Changing a nanobody against a flavin reductase family protein

Target, a flavin reductase family protein: MSAETLPYAGPWAGVFPAPAPVPSVEMPPRALRRLLGHFPTGVAIVCTRDAQGKPIGLTINSFVPVSLQPPLVLWNLALHAQSLSTFQRATRFAISVLAADQETLARRFADPQVRNRFDGLALLDDGEDAPPRIAGAVAHLTCTRHAMWPVGDHLLLAGRIIEVHENGGAPLLFHRGRFQPGPTELLVEVR

Starting nanobody, numbered sequentially along the chain: QVKLEESGGGLVQAGGSLRLSCAASGSTFFIESVGWFRQAPGKEREFVADIPSDGGSTYYADSVKGRFTIYRDNYKNTVYLQMNSLKPEDTAVYYCNAEGRNPFFDYWGQGTQVTVSS

A model of the two together, with the target as the first chain:
């Protein structure tokens, strides 16, 4: 039984009728990824600490704001990610929304060949057990883990925001498979 | 890091065949799939075919199914695209792309021109 034929498996499972199964689109994963890439996103690095206090982090573009009261966000972690078990156990994580000039850092935290992603990196250290925050980011959200669900080939993670920092500046964007600098603040005189 | 070099493009008459090669060098251990994309003048780059590194199923765009075949020679670190029954609409620059674990980590070749005359 494929995941696409299972009943709705969210926090409301069993509250609403499961939809009748309908075949998914038959599209190669690469082609589907490229189609989905028409939706532009920001870029963030999500960080936590393992049981030994070692910083762990990865690049994401799946960040979604969800709720203001309570203050909740979502993001997705691939089930094949090396950091999966660390994030499953972690009770807190920090989301650093990257600035336009942080593309190299975004690539570093996405690169499976990089073992010591944090070596030589300036971190904003908020205390012994606080999740690390990436210096130079346009904004930071520190979250407690609110919930998590396996959904398809990813783990969906909800965070309850407990602390925020706003630094500003142009964000880093990801669109159609490419990093791009986001718009600067528009203080442009109209001619 | 990973370097991709395409070859085998050229001019061919409609109905003809070409075989493209994508030779990979460098740190290829982390590549999860290799694919071909193409871009015709004034158009967006489009997916053509993909072959997973782990021996999983190959994938093709509908426009090339039955005419193109992607396959791999692991000893040469080379992926091939056999293109048969070529049509003028197949005219494009063909790019090899190697994809790693996530969308942020991929590699592109420089492209090879394929021109199909009627």
């Amino acid at each position: 039984m494929s995941a696409e034929t299972l009943p709705y498996a969210g926090p409301w499972a069993g509250v609403f009728p499961a939809p009748a199964p309908v075949p998914s689109v038959e599209m190669p994963p690469r082609a589907l990824r490229r189609l989905l890439g028409h939706f532009p996103t920001g870029v963030a690095i999500v960080c936590t600490r393992d049981a030994q206090g070692k910083p762990i982090g990865l690049t994401i573009n799946s960040f979604v704001p969800v709720s203001l009261q309570p203050p909740l966000v979502l993001w997705n972690l691939a089930l094949h990610a090396q950091s999966l078990s660390t994030f499953q156990r972690a009770t807190r994580f920090a989301i650093s929304v990257l600035a336009a000039d942080q593309e190299t850092l975004a690539r570093r935290f996405a690169d499976p060949q990089v073992r010591n992603r944090f070596d030589g990196l300036a971190l904003l250290d908020d205390g012994e057990d606080a999740p690390p925050r990436i210096a130079g980011a346009v904004a930071h959200l520190t979250c407690t883990r609110h919930a998590m669900w396996p959904v398809g080939d990813h783990l969906l993670l909800a965070g309850r925001i407990i602390e925020v920092h706003e630094n500003g500046g142009a964000p880093l964007l990801f669109h159609r498979g490419r990093f791009q600098p986001g718009p600067t603040e528009l203080l442009v005189e109209v001619r | 890091q990973v370097k991709l070099e395409e070859s085998g493009g050229g001019l061919v008459q409609a109905g003809g065949s070409l075989r493209l090669s994508c030779a990979a060098s460098g740190s290829t251990f982390f590549i999860e799939s290799v694919g071909w994309f193409r871009q015709a003048p004034g158009k967006e780059r489009e997916f053509v075919a993909d072959i997973p590194s782990d021996g999983g199923s190959t994938y093709y765009a509908d426009s090339v199914k039955g005419r193109f075949t992607i396959y791999r020679d692991n000893y040469k670190n080379t992926v091939y695209l056999q293109m048969n029954s070529l049509k003028p609409e197949d005219t494009a620059v063909y790019y090899c792309n190697a994809e790693g674990r996530n969308p942020f980590f991929d590699y592109w070749g420089q492209g090879t021109q394929v021109t199909v005359s009627s």

Every structure and binding outcome described here is computed rather than measured.

1. Q: In the binder's CDR1, S27 hydrogen-bonds to target Q113, and F30 rests against target P112 and Q113. Where does the variant with S27->D and F30->M land relative to its parent, the starting design?

A: Below it in predicted binding, so neither change is kept. The variant cannot be placed on the target with confidence. Losing the serine hydroxyl or the aromatic ring may be responsible, but this step does not separate them.

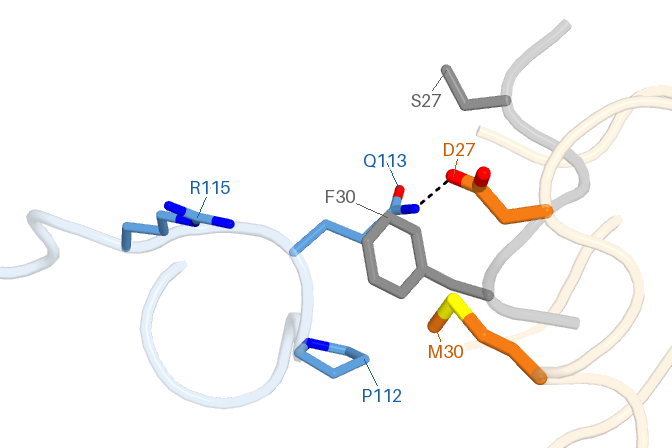
S27->D and F30->M are shown near target P112, Q113 and R115, with old side chains gray, new ones orange and target residues blue. Each close-up shows one of several predicted models, with close polar atoms joined by dashes; the text counts only contacts that most of the models share.

2. Q: Binder F30 touches target P112 and Q113, while R101 in CDR3 lies against target H80. What do F30->S and R101->K do to the interaction?

A: Nothing notable; the predicted interaction holds, and the parent stays. S30 only grazes target P112, and K101 only grazes target R33 and H80. A new hydrogen bond from the binder's G100 backbone to target R33 may offset the lost packing.

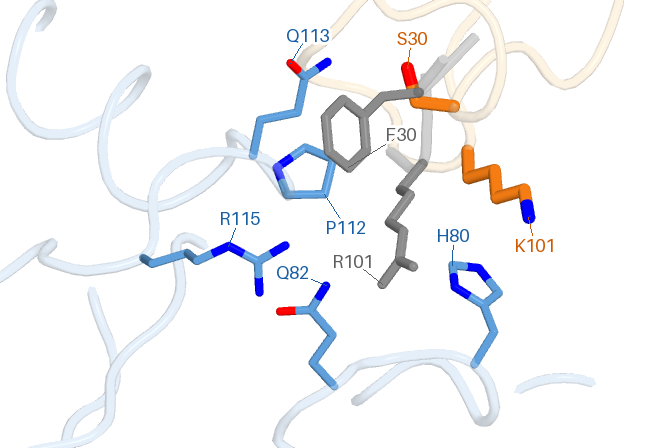
F30->S and R101->K are shown with target H80, Q82, P112, Q113 and R115.

3. Q: In CDR3, E99 packs against target R30 and R33 and forms salt bridges with both, while Y107 brushes target Q113. What is the impact of E99->L and Y107->T on binding strength?

A: Predicted binding strength increases, and this variant becomes the parent. L99 still lies against both arginines, and T107 has no lasting contact. The binder's G100 backbone gains a hydrogen bond to target R33, while binder S27 loses its bond to target Q113 and binder F37 loses its packing with target R34. Leucine may suit the arginines' hydrocarbon stems well enough to replace the salt bridges, though neither change can be credited alone.

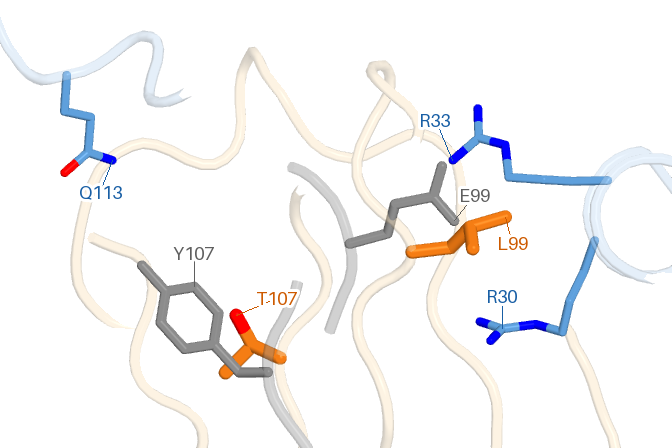
E99->L and Y107->T are shown with target R30, R33 and Q113.

4. Q: CDR3 residue F104 sits among target T59, I60, N61, A110, F174 and F179, and its neighbor F105 touches target D111. If the budget covers only variants that improve binding, does F104->L with F105->Y qualify?

A: It doesn't; predicted binding goes down, and the parent stays. L104 keeps the same partners except A110, and Y105 meets target A110, D111 and P112. Binder N102 trades its hydrogen bonds with target R33 and A110 for one to the target's T59 backbone and packing against A110. Leucine may fill the site less fully than phenylalanine, but the tyrosine could also be disturbing the loop.

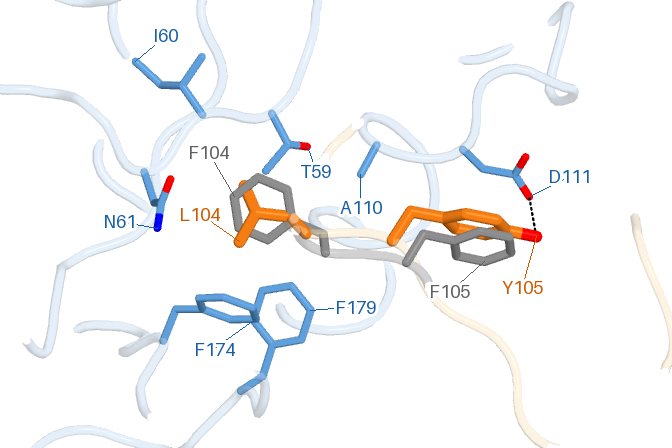
F104->L and F105->Y are shown with target T59, I60, N61, A110, D111, F174 and F179.

5. Q: Binder F104 contacts the target's T59 to N61 stretch, A110, F174 and F179. Does the variant with F104->Y alone retain less affinity than the parent?

A: Yes, it is predicted to retain far less, and the change is dropped. No reliable bound arrangement emerges. Tyrosine adds only a hydroxyl, which suggests that this largely nonpolar site lacks either the room or a hydrogen-bond partner for it.

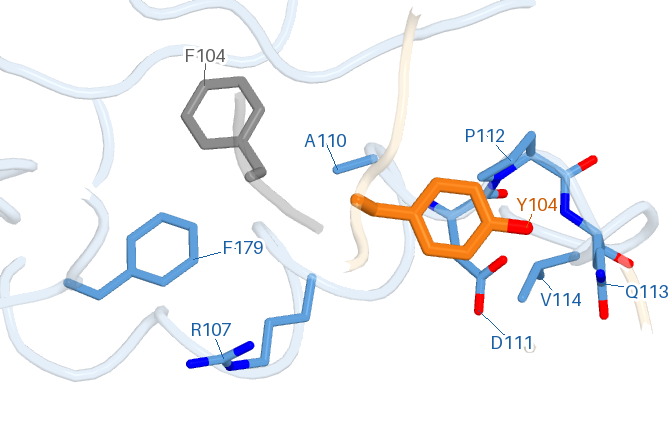
F104->Y is laid onto the parent's pose near target R107, A110, D111, P112 and F179.

6. Q: V34 and G35 in CDR1 each make only glancing contact with target R30. Where does the variant with V34->T and G35->S land relative to the parent?

A: Far below it in predicted binding, so the parent stays. The complex is too uncertain for contacts to be read. A side chain at position 35 might crowd target R30, or a polar threonine at 34 might unsettle the binder's own packing.

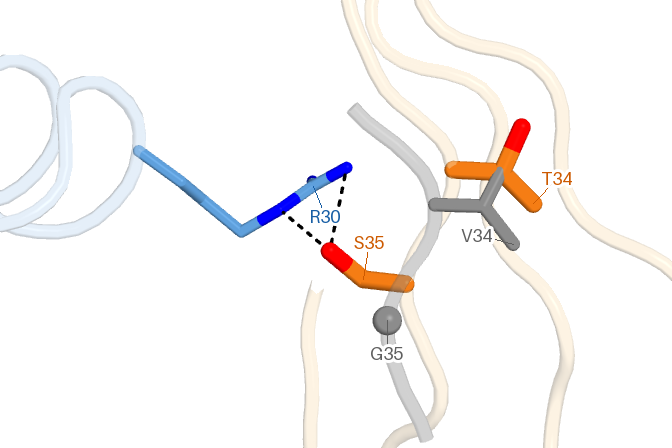
V34->T and G35->S are shown with target R30.

7. Q: Binder F30 leans on target P112 and Q113, and binder E32 on target P29. What do F30->Y and E32->D do to the interaction?

A: They are predicted to loosen it greatly and are not kept. The variant has no dependable placement, so contacts cannot explain the loss. Both changes look conservative, but an added hydroxyl or a shorter acidic side chain could spoil a close fit.

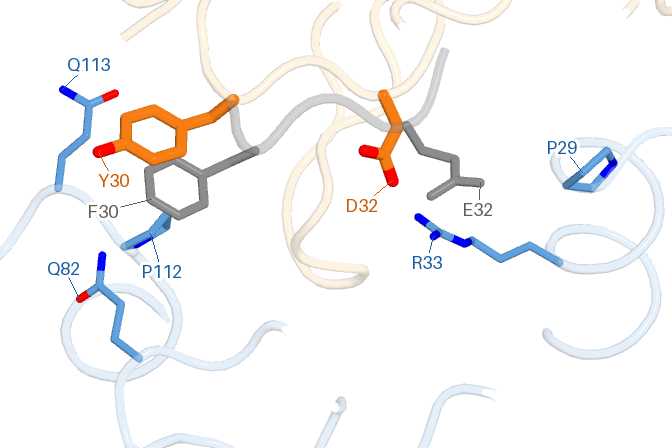
F30->Y and E32->D are shown with target P29, R33, Q82, P112 and Q113.

8. Q: D54 in CDR2 makes no consistent contact with the target, and F105 in CDR3 rests on target D111. How do D54->V and F105->N affect binding strength?

A: Computed binding strength increases, and both changes are carried forward. N105 hydrogen-bonds to the backbone of target A110, and binder P103 now packs against target R33. A small amide may suit this polar edge better than a phenyl ring. V54 still has no regular partner, though an indirect contribution cannot be excluded.

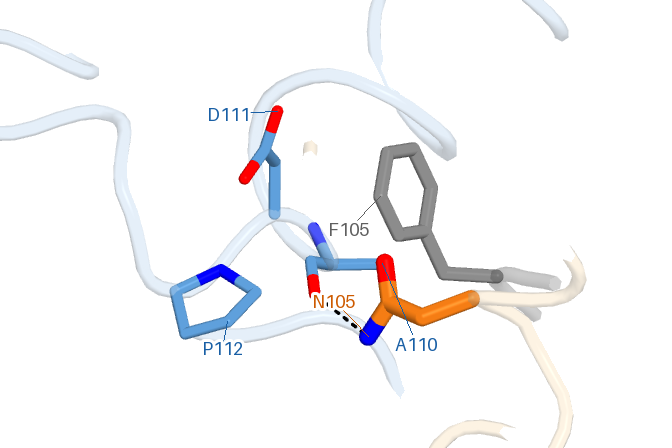
F105->N is shown with target A110, D111 and P112.

9. Q: Binder G35 lightly touches target R30, and binder F104 occupies the site lined by target T59, I60, N61, A110, F174 and F179. Does G35->N with F104->Y earn a place in a budget reserved for improvements?

A: It doesn't; predicted binding falls sharply, and the parent stays. No trustworthy complex is modelled. F104->Y alone caused a large loss in step 5, so this step says little about the asparagine.

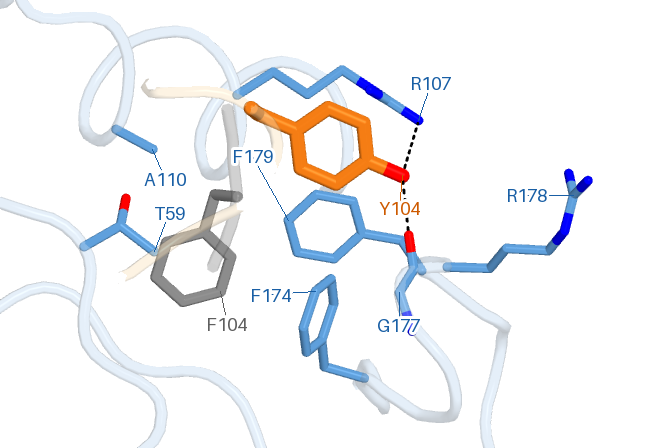
F104->Y is shown with target T59, R107, A110, F174 and F179.

10. Q: In the current parent, binder F30 lies against target P112. Does the F30->S variant retain less affinity than the parent?

A: Yes, its predicted affinity is lower, and the change is dropped. S30 makes no persistent contact, probably because serine is too short to replace a ring resting on proline. The same change was tolerated in step 2, but alongside R101->K and in a different parent, so its cost appears to depend on context.

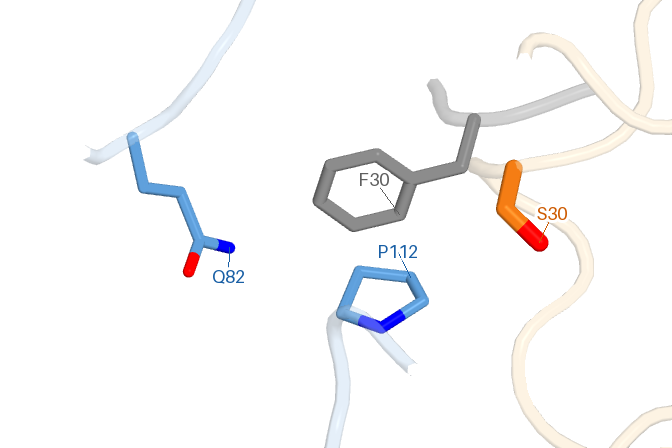
F30->S is shown with target Q82 and P112.

11. Q: G26 and S27 in CDR1 both just skim target Q113. Where does the variant with G26->D and S27->E land relative to the parent?

A: On par in predicted binding, and the parent stays. D26 still skims Q113, E27 has no stable contact, and the binder's V2 backbone gains a hydrogen bond to target Q113. These positions seem peripheral enough in this parent to accept negative charge.

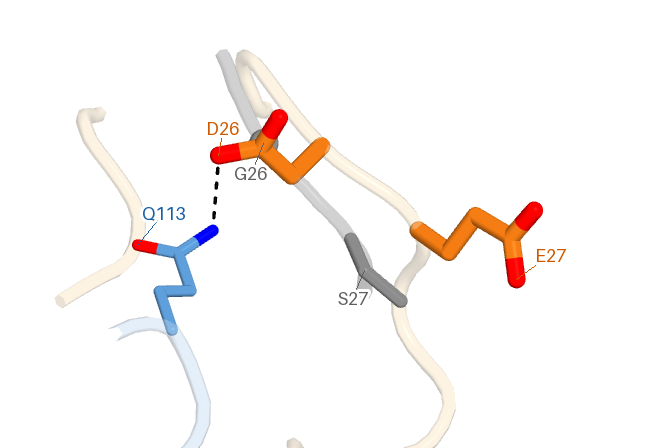
G26->D and S27->E are shown with target Q113.

12. Q: Binder G35 grazes target R30, and N97 in CDR3 hydrogen-bonds to that arginine through both backbone and side chain. What do G35->R and N97->P do to the interaction?

A: They loosen the modelled interaction severely and are discarded. The variant's position on the target is unresolved. Proline removes the amide side chain and constrains the backbone, while arginine would put bulk and positive charge beside target R30. Either could account for the loss.

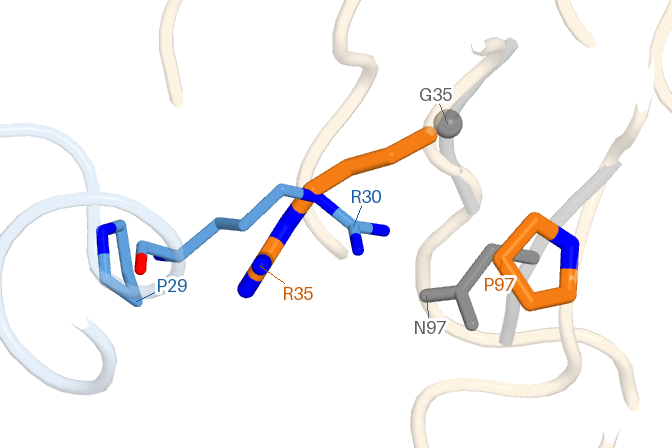
G35->R and N97->P are laid onto the parent's pose beside target P29 and R30.

13. Q: The side chain of binder S33 in CDR1 hydrogen-bonds to target R30. What is the impact of S33->G on binding strength?

A: Predicted binding strength decreases greatly, so the serine stays. G33 bonds to target R30 through its backbone instead, and binder E32 loses its packing with target P29. Binder S27 gains a hydrogen bond to target Q113 and binder D106 a salt bridge with target R33, yet these do not compensate. The hydroxyl probably helps position target R30, and glycine may also make the loop too flexible.

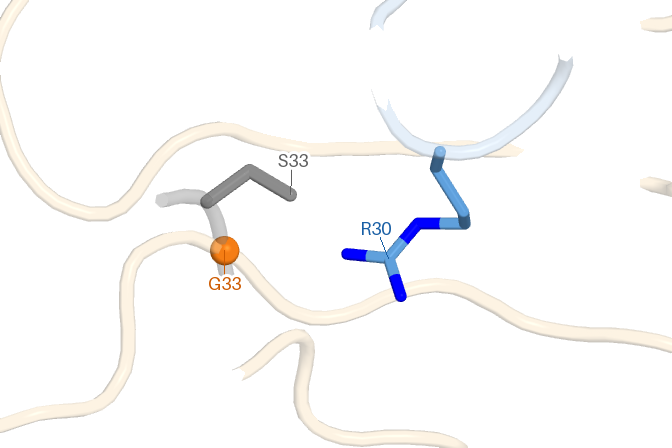
S33->G is shown with target R30.

14. Q: P52 in CDR2 has no sustained contact with the target. With funds only for stronger binders, does P52->T qualify?

A: It qualifies; predicted binding goes up, and the variant becomes the parent. T52 now packs against target P29. The gain belongs to this single change, and may come from the added contact, from freeing the backbone of proline's constraint, or both.

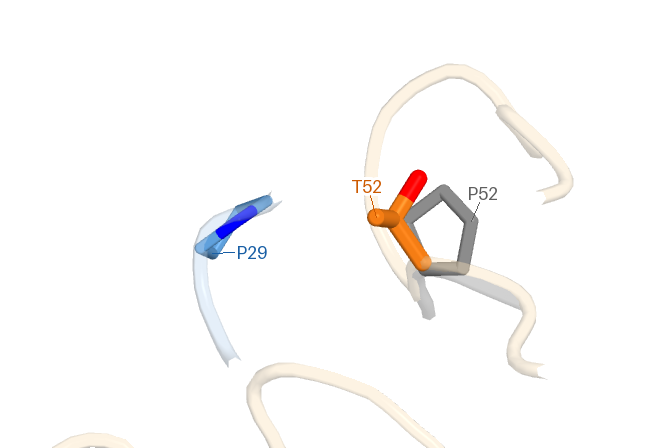
P52->T is shown with target P29.

15. Q: F29 in CDR1 and R101 in CDR3 both touch target H80, and the R101 backbone hydrogen-bonds to target R33. Does the variant with F29->S and R101->K retain less affinity than the parent?

A: No, its predicted affinity is about the same, and the parent stays. S29 loses contact, but K101 keeps both of the arginine's interactions. Binder F30 now reaches target H80, binder L99 packs against target R33, and the binder's Q1 backbone bonds to target Q113. These additions may make up for the missing ring.

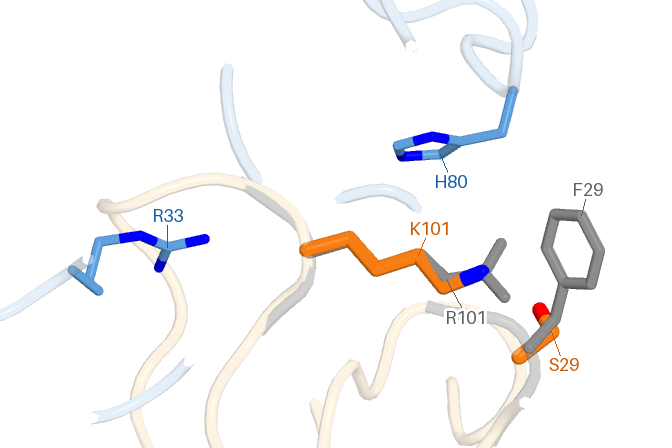
F29->S and R101->K are shown with target R33 and H80.

The best design comes from step 14 and carries P52->T, D54->V, E99->L, F105->N and Y107->T. It is predicted to bind far better than the start, with moderate confidence in the modelled interface.

Its sequence: QVKLEESGGGLVQAGGSLRLSCAASGSTFFIESVGWFRQAPGKEREFVADITSVGGSTYYADSVKGRFTIYRDNYKNTVYLQMNSLKPEDTAVYYCNALGRNPFNDTWGQGTQVTVSS

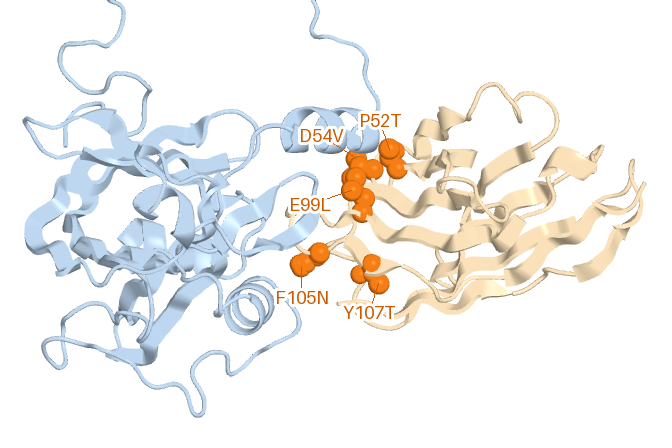
The final complex is shown with the target pale blue, the binder pale orange and the side chains that differ from the start as orange spheres.

The predictions favor a binder with two anchors. One is phenylalanine at binder position 104, seated among target T59, I60, N61, A110, F174 and F179. The other surrounds target R30 with hydrogen bonds from binder S33 and N97, a salt bridge from binder D50, and nonpolar packing from binder F37 and L99.

Around these anchors, the predictions favor threonine at binder position 52 against target P29 and phenylalanine at 30 against target P112. Leucine at 99 and an asparagine at 105 that bonds to the target's A110 backbone also appear favorable, though each arrived with a second change. The binder's backbone from G100 to N102 holds target R33, while binder positions 26, 27, 29 and 101 show some tolerance.

The clearest changes to avoid are adding a hydroxyl at binder position 104 and removing the one at 33. Every variant that replaces binder G35 is also predicted to bind far worse, so glycine is the cautious choice there, although that position was never changed alone.